Nanobody mutations at the interface with UPF0102 protein ACIAD1132

Target, UPF0102 protein ACIAD1132: MPDMKPVQDIHAHHLGKWAENQALNILQANGFKLVIRNFHSRVGEIDLIVAKADELIFVEVKARTLGSYAAANEVLLVSQQRKIIKTAQYFLNRYPDYQQFYCRFDVICFDFPHKIAKTVQQDFSKLRYDQQWIENAFTL

Starting nanobody: EVQLVESGGGQVETGGSLRLSCQASGSVSSIIPMAWFRQRPGKEREFVATINSGSGSTTYGSSVKGRFTISRDNAKSTVYLQMNSLKPEDTAVYYCYANMKRTVSWGQGTQVTVSS

Co-folded model of the target and the binder:
């Protein structure tokens, strides 16, 4: 039977989904086309994979609130970077037409300077936040 | 800090054409790209078209490519969306979008209704 994890944080799930949608809007407005979202491998997941001309970008999306972990624009842990890199290699093996693209790893961050009320119907777009797109956030 | 005002929406028959406009005001020099998104009834907001403010290069969503054209007038801080060969599936609220370095702006939206 499926093992239901103890108490899913609905607020964190909704914020994460909102952030992925905002990151995709930013990428598309900058001329990138969505290749795949939430690409999963045995070792990890990549939030967004986008392409423009001969560039392919593997994008990790982060959203943070006041009093949470470190600022959203801080460097990912090395173990997380390794999982993303391995997952990108699985992607390129599965989709070989992209093997000739210039690839890079980016992070798009959303920082909320205040604590956010934990309600199901929170419209994060109406809150103040900073966004940051960190190109080449890490390398192979 | 950037205000976006759409205009040109309305009702049109299948096969018809409409031209949307979006005028930006305020800190317009901070705008990097401008784009159009739309939200069809019961669906998520989806990308329609974008134009790069410097190069003028354009990108289109697959469902509108070949039928819609985005263009700009930098002197007026305005982007246009020419919509040709309209289909009932194009019925949506169309939103103007401006990306700035640290934030974004959305217009209030303009309704486009394509009747059979």
């Amino acid at each position: 039977m499926p093992d239901m994890k103890p108490v899913q944080d609905i607020h964190a799930h909704h914020l994460g989904k909102w952030a992925e949608n905002q990151a995709l809007n930013i990428l598309q407005a900058n001329g990138f086309k969505l290749v795949i979202r939430n690409f999963h491998s045995r070792v990890g997941e990549i939030d967004l994979i986008v392409a423009k001309a001969d560039e392919l970008i593997f994008v990790e999306v982060k959203a943070r609130t006041l009093g949470s972990y470190a600022a959203a624009n801080e460097v990912l842990l090395v173990s997380q970077q390794r999982k993303i890199i391995k997952t990108a290699q699985y992607f390129l093996n599965r989709y070989p037409d992209y093997q000739q693209f210039y690839c890079r790893f980016d992070v798009i961050c959303f920082d909320f300077p205040h604590k956010i009320a934990k309600t199901v119907q929170q419209d994060f777009s109406k809150l103040r936040y900073d966004q940051q797109w960190i190109e080449n956030a890490f390398t192979l | 800090e950037v205000q976006l005002v759409e205009s040109g929406g309305g009702q049109v028959e299948t096969g018809g054409s409409l031209r949307l406009s979006c005028q930006a005001s305020g800190s317009v020099s901070s705008i990097i790209p401008m784009a159009w998104f739309r939200q069809r009834p019961g669906k998520e907001r989806e990308f329609v078209a974008t134009i790069n403010s410097g190069s003028g290069s354009t990108t289109y969503g697959s469902s509108v490519k070949g039928r819609f054209t985005i263009s700009r007038d930098n002197a007026k801080s305005t982007v246009y969306l020419q919509m040709n060969s309209l289909k009932p599936e194009d019925t949506a609220v169309y939103y103007c979008y401006a990306n700035m370095k640290r934030t974004v702006s959305w217009g209030q939206g303009t309704q486009v209704t394509v009747s059979s």

The site combined a target helix bearing Gln22, Asn25, Ile26, Gln28, Ala29 and Asn30 with a strand bearing Asp130, Gln131 and Gln132, and the adjoining loop residues Gly31 and Tyr129. At the start, the binder's Pro33, Ala35, Thr50 and Tyr97 surrounded Ala29, its framework residues Phe37, Phe47 and Trp106 lay against the helix, and CDR3 reached the strand.

All structures and binding outcomes here were computed by a model, not measured. Numbering is sequential along each chain rather than by an antibody scheme. Mutated residues are always the binder's and their partners the target's, and each variant was built on and compared with the best design so far.

The mutation p.Val104Glu replaced a CDR3 valine that grazed Ile26, Tyr129 and Gln131. It was predicted to destabilize the complex severely, and no reliable pose emerged. A charge beside the nonpolar Ile26 probably cost more in lost hydration than it could recover.

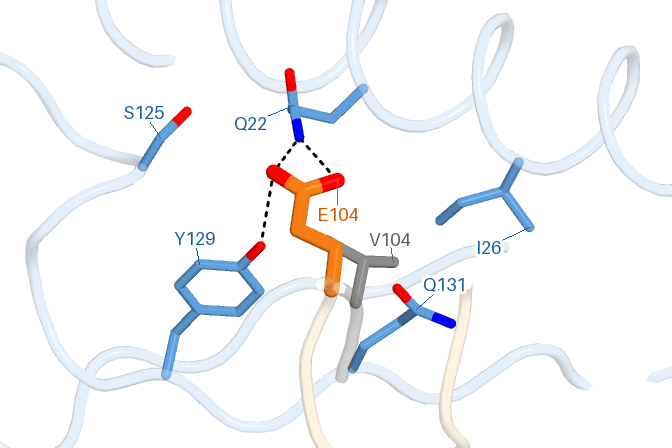
The p.Val104Glu site near Ile26, Tyr129 and Gln131, with the old side chain gray, the new one orange and target residues blue. Throughout, dashed lines are the polar contacts of just the one model drawn; the text counts only contacts that most of the models share.

In CDR3, p.Arg102Val removed an arginine that formed a salt bridge with Asp130 and a main-chain hydrogen bond with Gln131. Computed binding fell steeply, leaving no trustworthy pose. A branched aliphatic side chain may have suited this polar stretch of strand poorly.

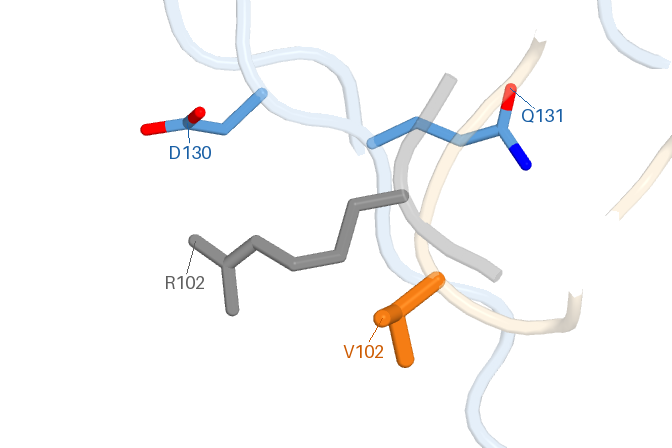
The p.Arg102Val site with target Asp130 and Gln131.

Ala35 in CDR1 rested against Ala29, and p.Ala35His gave it an imidazole ring. This was predicted to weaken binding greatly, and the model could not place the binder with confidence. The gap facing the helix was probably too tight for a ring.

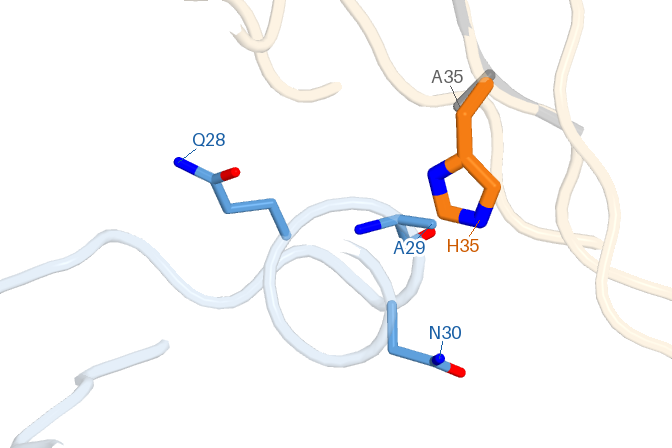
The p.Ala35His variant laid onto the earlier design's pose, with target Gln28, Ala29 and Asn30.

The variant p.Tyr97Phe took the hydroxyl off a CDR3 ring that contacted Asn25 and Ala29. Computed binding went up, making this the best design so far. Phe97 kept both contacts and added Ile26, against which the binder's Asn99 and Val104 now also settled. Shedding the polar group probably let CDR3 sit closer to this nonpolar patch.

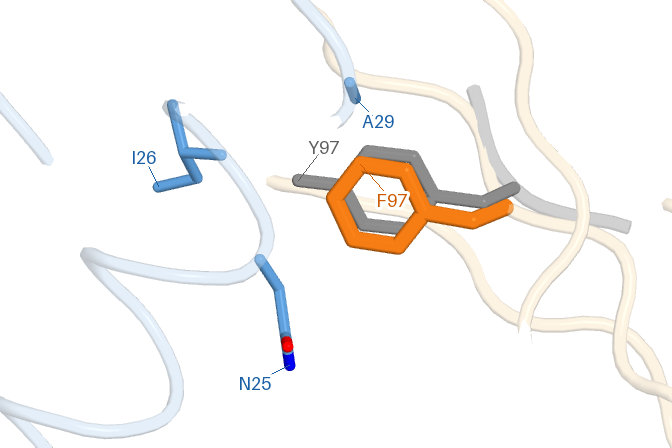
The p.Tyr97Phe site with target Asn25, Ile26 and Ala29.

With p.Val104Leu, the side chain now lying against Ile26 grew by one carbon. The change was predicted to weaken binding. Leu104 still met Ile26, but the binder's Thr59 lost contact with the target's Lys33, and its Lys65 moved away from that same positive charge. The extra bulk may have shifted the binder, though these contacts gave no clear explanation.

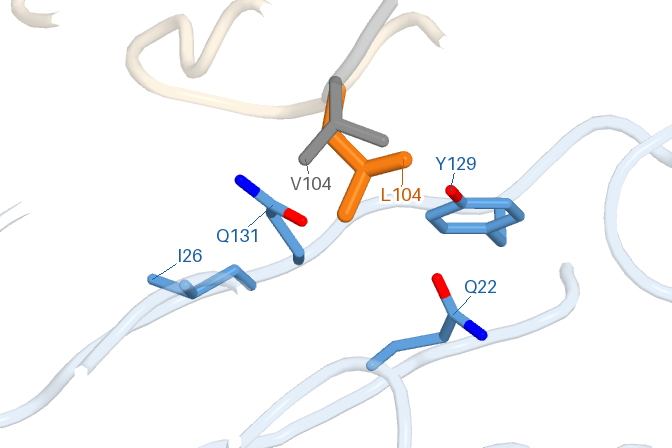
The p.Val104Leu site with target Gln22, Ile26, Tyr129 and Gln131.

The mutation p.Ala35Pro put proline in place of the alanine facing Ala29. It was predicted to destabilize the complex badly, with no dependable pose. Proline lacks an amide hydrogen and restricts the backbone, so it may have distorted the binder strand supporting this contact.

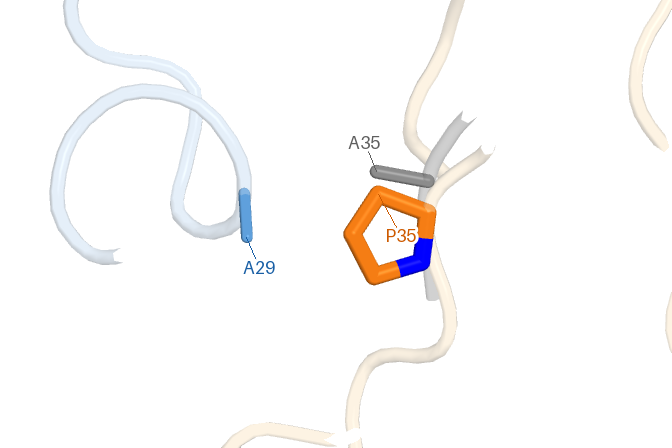
The p.Ala35Pro site with target Ala29.

Thr103 in CDR3 made a backbone hydrogen bond to Gln131, and p.Thr103Phe gave it an aromatic side chain. Computed binding hardly moved, so threonine stayed. Phe103 only brushed Gln131, suggesting that the bond mattered little and the ring found nothing to pack against.

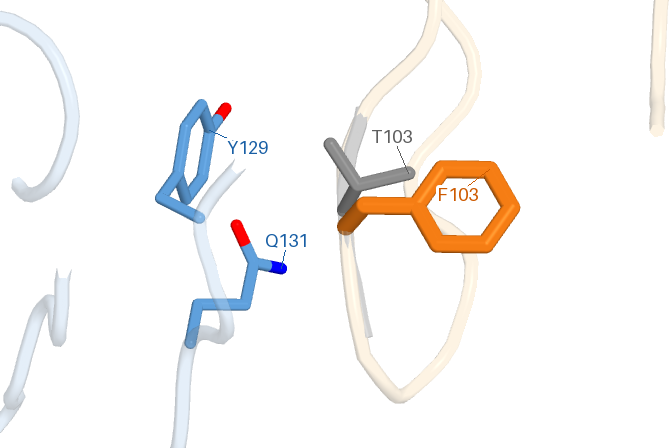
The p.Thr103Phe site with target Tyr129 and Gln131.

In CDR2, p.Thr50Leu replaced a threonine that touched Ala29 and hydrogen-bonded to its backbone. Computed binding dropped sharply, and the pose became uncertain. Leucine could not supply that bond and probably crowded the end of the helix.

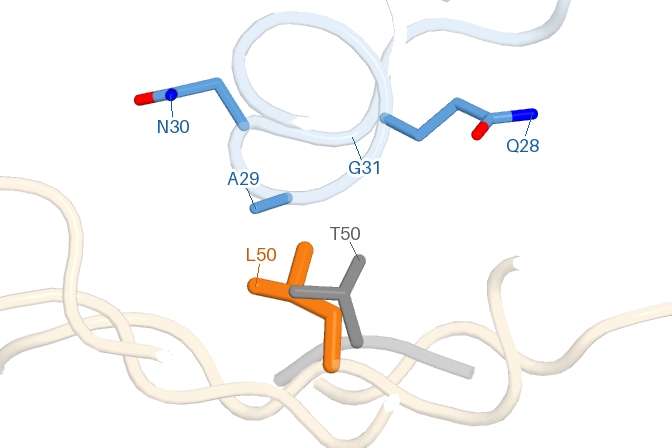
The p.Thr50Leu site with target Gln28, Ala29, Asn30 and Gly31.

The variant p.Arg102Leu exchanged the arginine paired with Asp130 and Gln131 for leucine. It was predicted to weaken binding drastically and yielded no credible pose. As with valine, branched hydrocarbon seemed a poor match here, although the cause could not be seen.

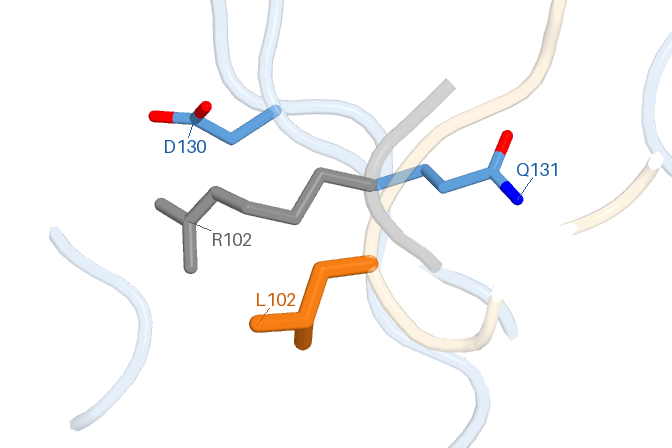
The p.Arg102Leu site with target Asp130 and Gln131.

The same arginine, with its salt bridge and main-chain bond, was replaced in p.Arg102Tyr. This was predicted to leave the complex about as stable, and it was not adopted. Tyr102 lost the bridge to Asp130 but kept the bond to Gln131. Loss of charge alone was therefore unlikely to explain the valine and leucine results.

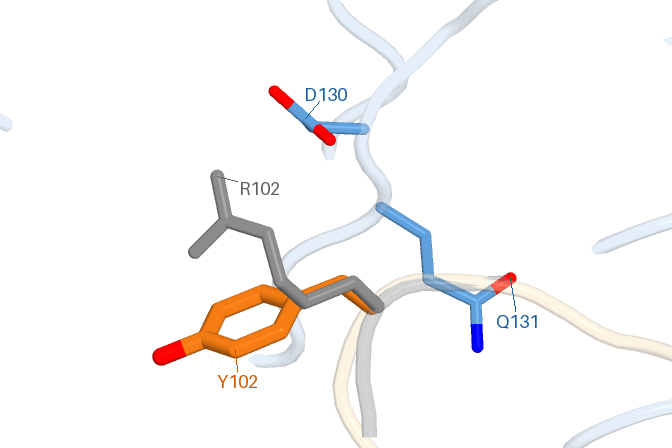
The p.Arg102Tyr site with target Asp130 and Gln131.

Met100 in CDR3 made a backbone hydrogen bond to Gln131, and p.Met100Gln made its side chain polar. Computed binding stayed level, and methionine was retained. Gln100 made the same bond, which suggested that the side chain took little part in the interface.

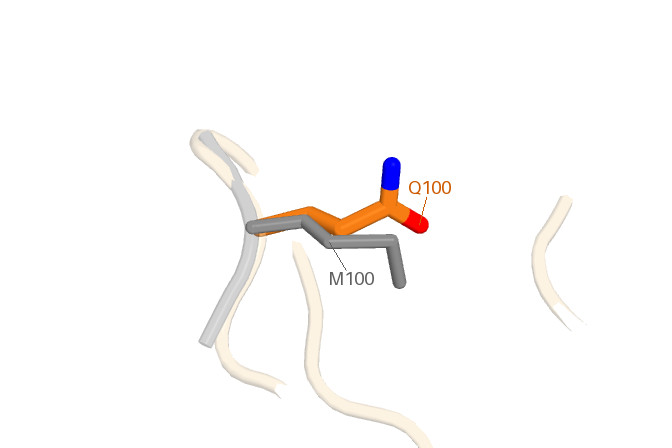
Close-up of p.Met100Gln, with no target residue near enough to be drawn.

The mutation p.Asn99His altered a CDR3 residue that lay against Ile26 and hydrogen-bonded to Gln131. It was predicted to stabilize the complex and was carried forward alongside Phe97. His99 preserved both interactions and added a hydrogen bond to Asn30. Tying helix and strand together through one residue apparently outweighed the loss of the backbone bonds from Met100 and Thr103 to Gln131, and of a Thr59 contact with the target's Lys33.

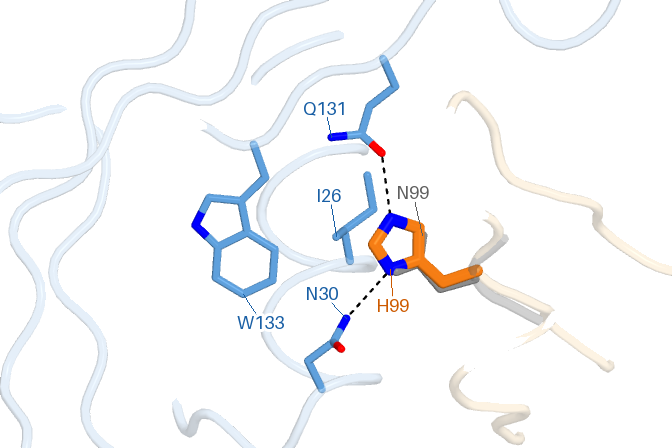
The p.Asn99His site with target Ile26, Asn30, Gln131 and Trp133.

In p.Arg102Gly, the side chain that packed and formed a salt bridge with Asp130 was removed entirely, at a residue also bonded to Gln131. Computed binding was essentially unchanged, and arginine stayed. Gly102 still made the main-chain bond, pointing to the backbone as the useful part.

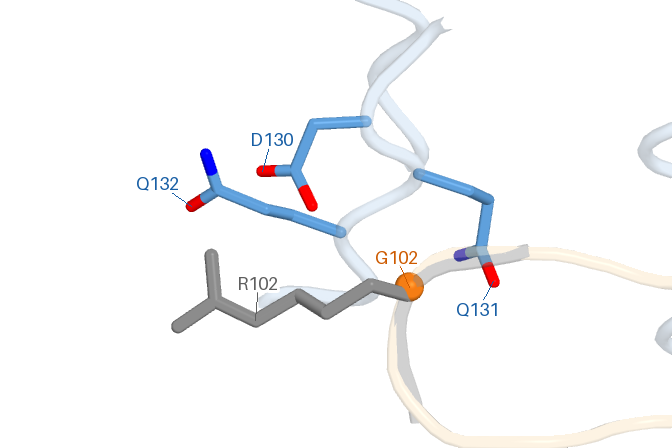
The p.Arg102Gly site with target Asp130, Gln131 and Gln132.

The variant p.Ser53Met/p.Val104Ala changed a CDR2 serine with no lasting target contact and the valine against Ile26. Together they were predicted to strengthen binding, and both entered the best design so far. Met53 also made no consistent contact, while Ala104 left Ile26 and only skimmed Gln22 and Tyr129. A smaller residue at 104 may have eased crowding, in keeping with the leucine result, but the contacts did not explain the gain and neither mutation was tested alone.

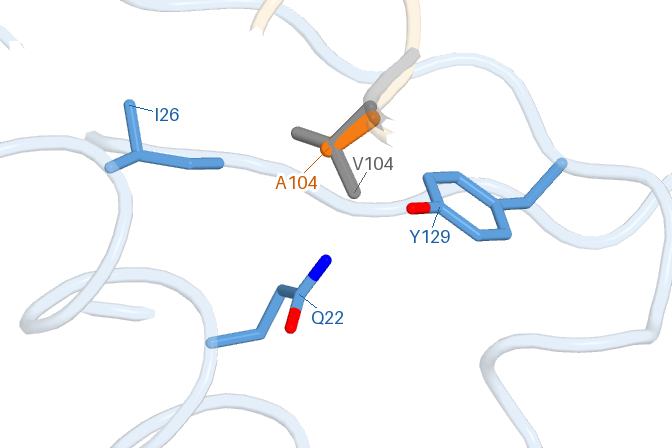
The p.Val104Ala site with target Gln22, Ile26 and Tyr129.

By then Thr103 only lightly touched Tyr129 and Gln131, and p.Thr103Ser trimmed its methyl group. No appreciable change in binding was predicted, so threonine remained. Ser103 kept a faint contact with Gln131. Like phenylalanine, it suggested a permissive position at the rim.

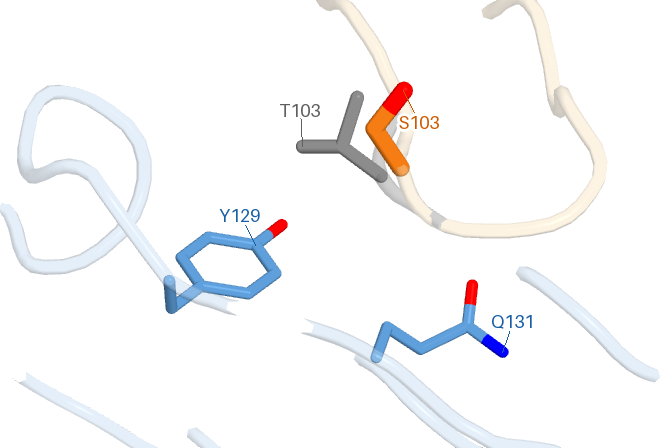
The p.Thr103Ser site with target Tyr129 and Gln131.

Arg102 now leaned on Gln132 as well as pairing with Asp130 and Gln131 when p.Arg102Ser shortened it. Computed binding held steady, and the variant was set aside. Ser102 retained only the main-chain bond to Gln131, which again seemed sufficient.

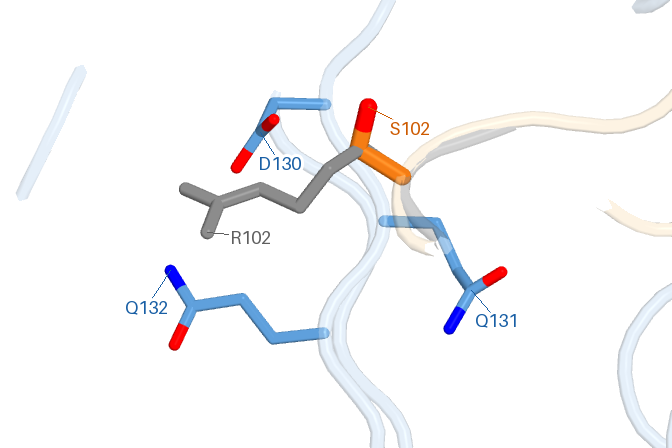
The p.Arg102Ser site with target Asp130, Gln131 and Gln132.

The variant p.Thr50Ser/p.His99Tyr changed both the threonine bonded to the Ala29 backbone and the histidine contacting Ile26, Asn30 and Gln131. The pair was predicted neither to stabilize nor to destabilize the complex noticeably, and neither was kept. Ser50 reproduced threonine's contacts, whereas Tyr99 packed against Ile26 and Asn30 without histidine's hydrogen bonds. The binder's Pro33 gained contact with Asn30, Thr59 met Gly31, and Met100 recovered its bond to Gln131. These gains may have offset the lost bonds, though the two mutations' effects could not be separated.

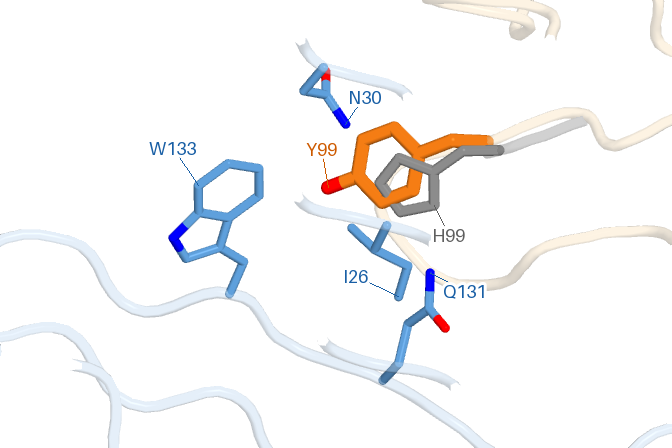
The p.His99Tyr site with target Ile26, Asn30, Gln131 and Trp133.

The mutation p.Arg102Asn put a short amide in place of the arginine contacting Asp130, Gln131 and Gln132. Computed binding was much the same, and arginine was retained. Asn102 kept just the main-chain bond to Gln131, consistent with the other tolerated replacements.

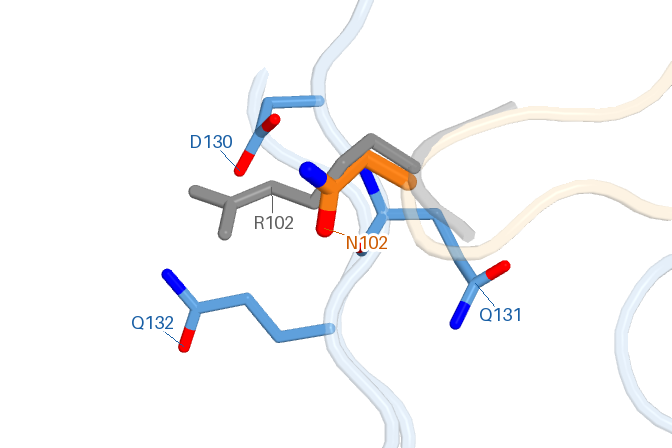
The p.Arg102Asn site with target Asp130, Gln131 and Gln132.

The best design overall was p.Ser53Met/p.Tyr97Phe/p.Asn99His/p.Val104Ala. It had a confidently modelled interface and was predicted to bind far more strongly than the starting nanobody.

Final sequence: EVQLVESGGGQVETGGSLRLSCQASGSVSSIIPMAWFRQRPGKEREFVATINMGSGSTTYGSSVKGRFTISRDNAKSTVYLQMNSLKPEDTAVYYCFAHMKRTASWGQGTQVTVSS

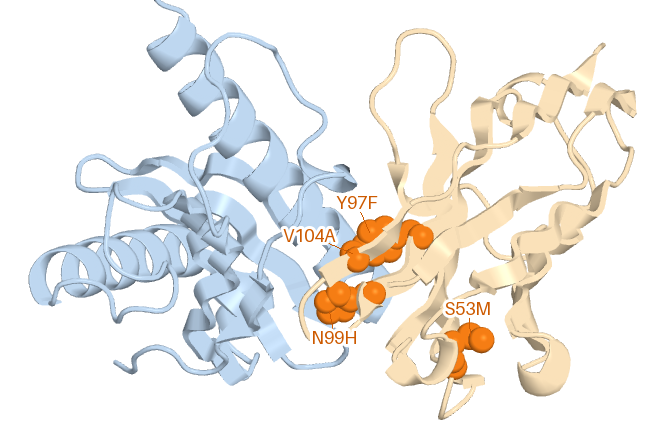
The whole final complex, with the target pale blue, the binder pale orange and side chains that differ from the start as orange spheres.

The predictions favored a close fit around the target's Ala29, made by the binder's Pro33, a small Ala35 and a small hydroxyl-bearing residue at 50 that could bond to the helix backbone. Phenylalanine was preferred over tyrosine at 97, covering Asn25, Ile26 and Ala29, and histidine over asparagine at 99, resting on Ile26 and bonding to Asn30 and Gln131. Three framework aromatics, never varied, completed the modelled interface: Phe37 on Asn25, Phe47 on Gln28, and Trp106 on Asn25 with a hydrogen bond to Gln22.

Along the target strand, the predictions favored keeping the main-chain bond from binder position 102 to Gln131, while the salt bridge to Asp130 appeared dispensable. Positions 100 and 103 tolerated the changes tried, and 104 seemed to want a small, uncharged residue, with alanine's advantage seen only together with Met53. They argued against histidine or proline at 35, leucine at 50, valine or leucine at 102, and glutamate or leucine at 104.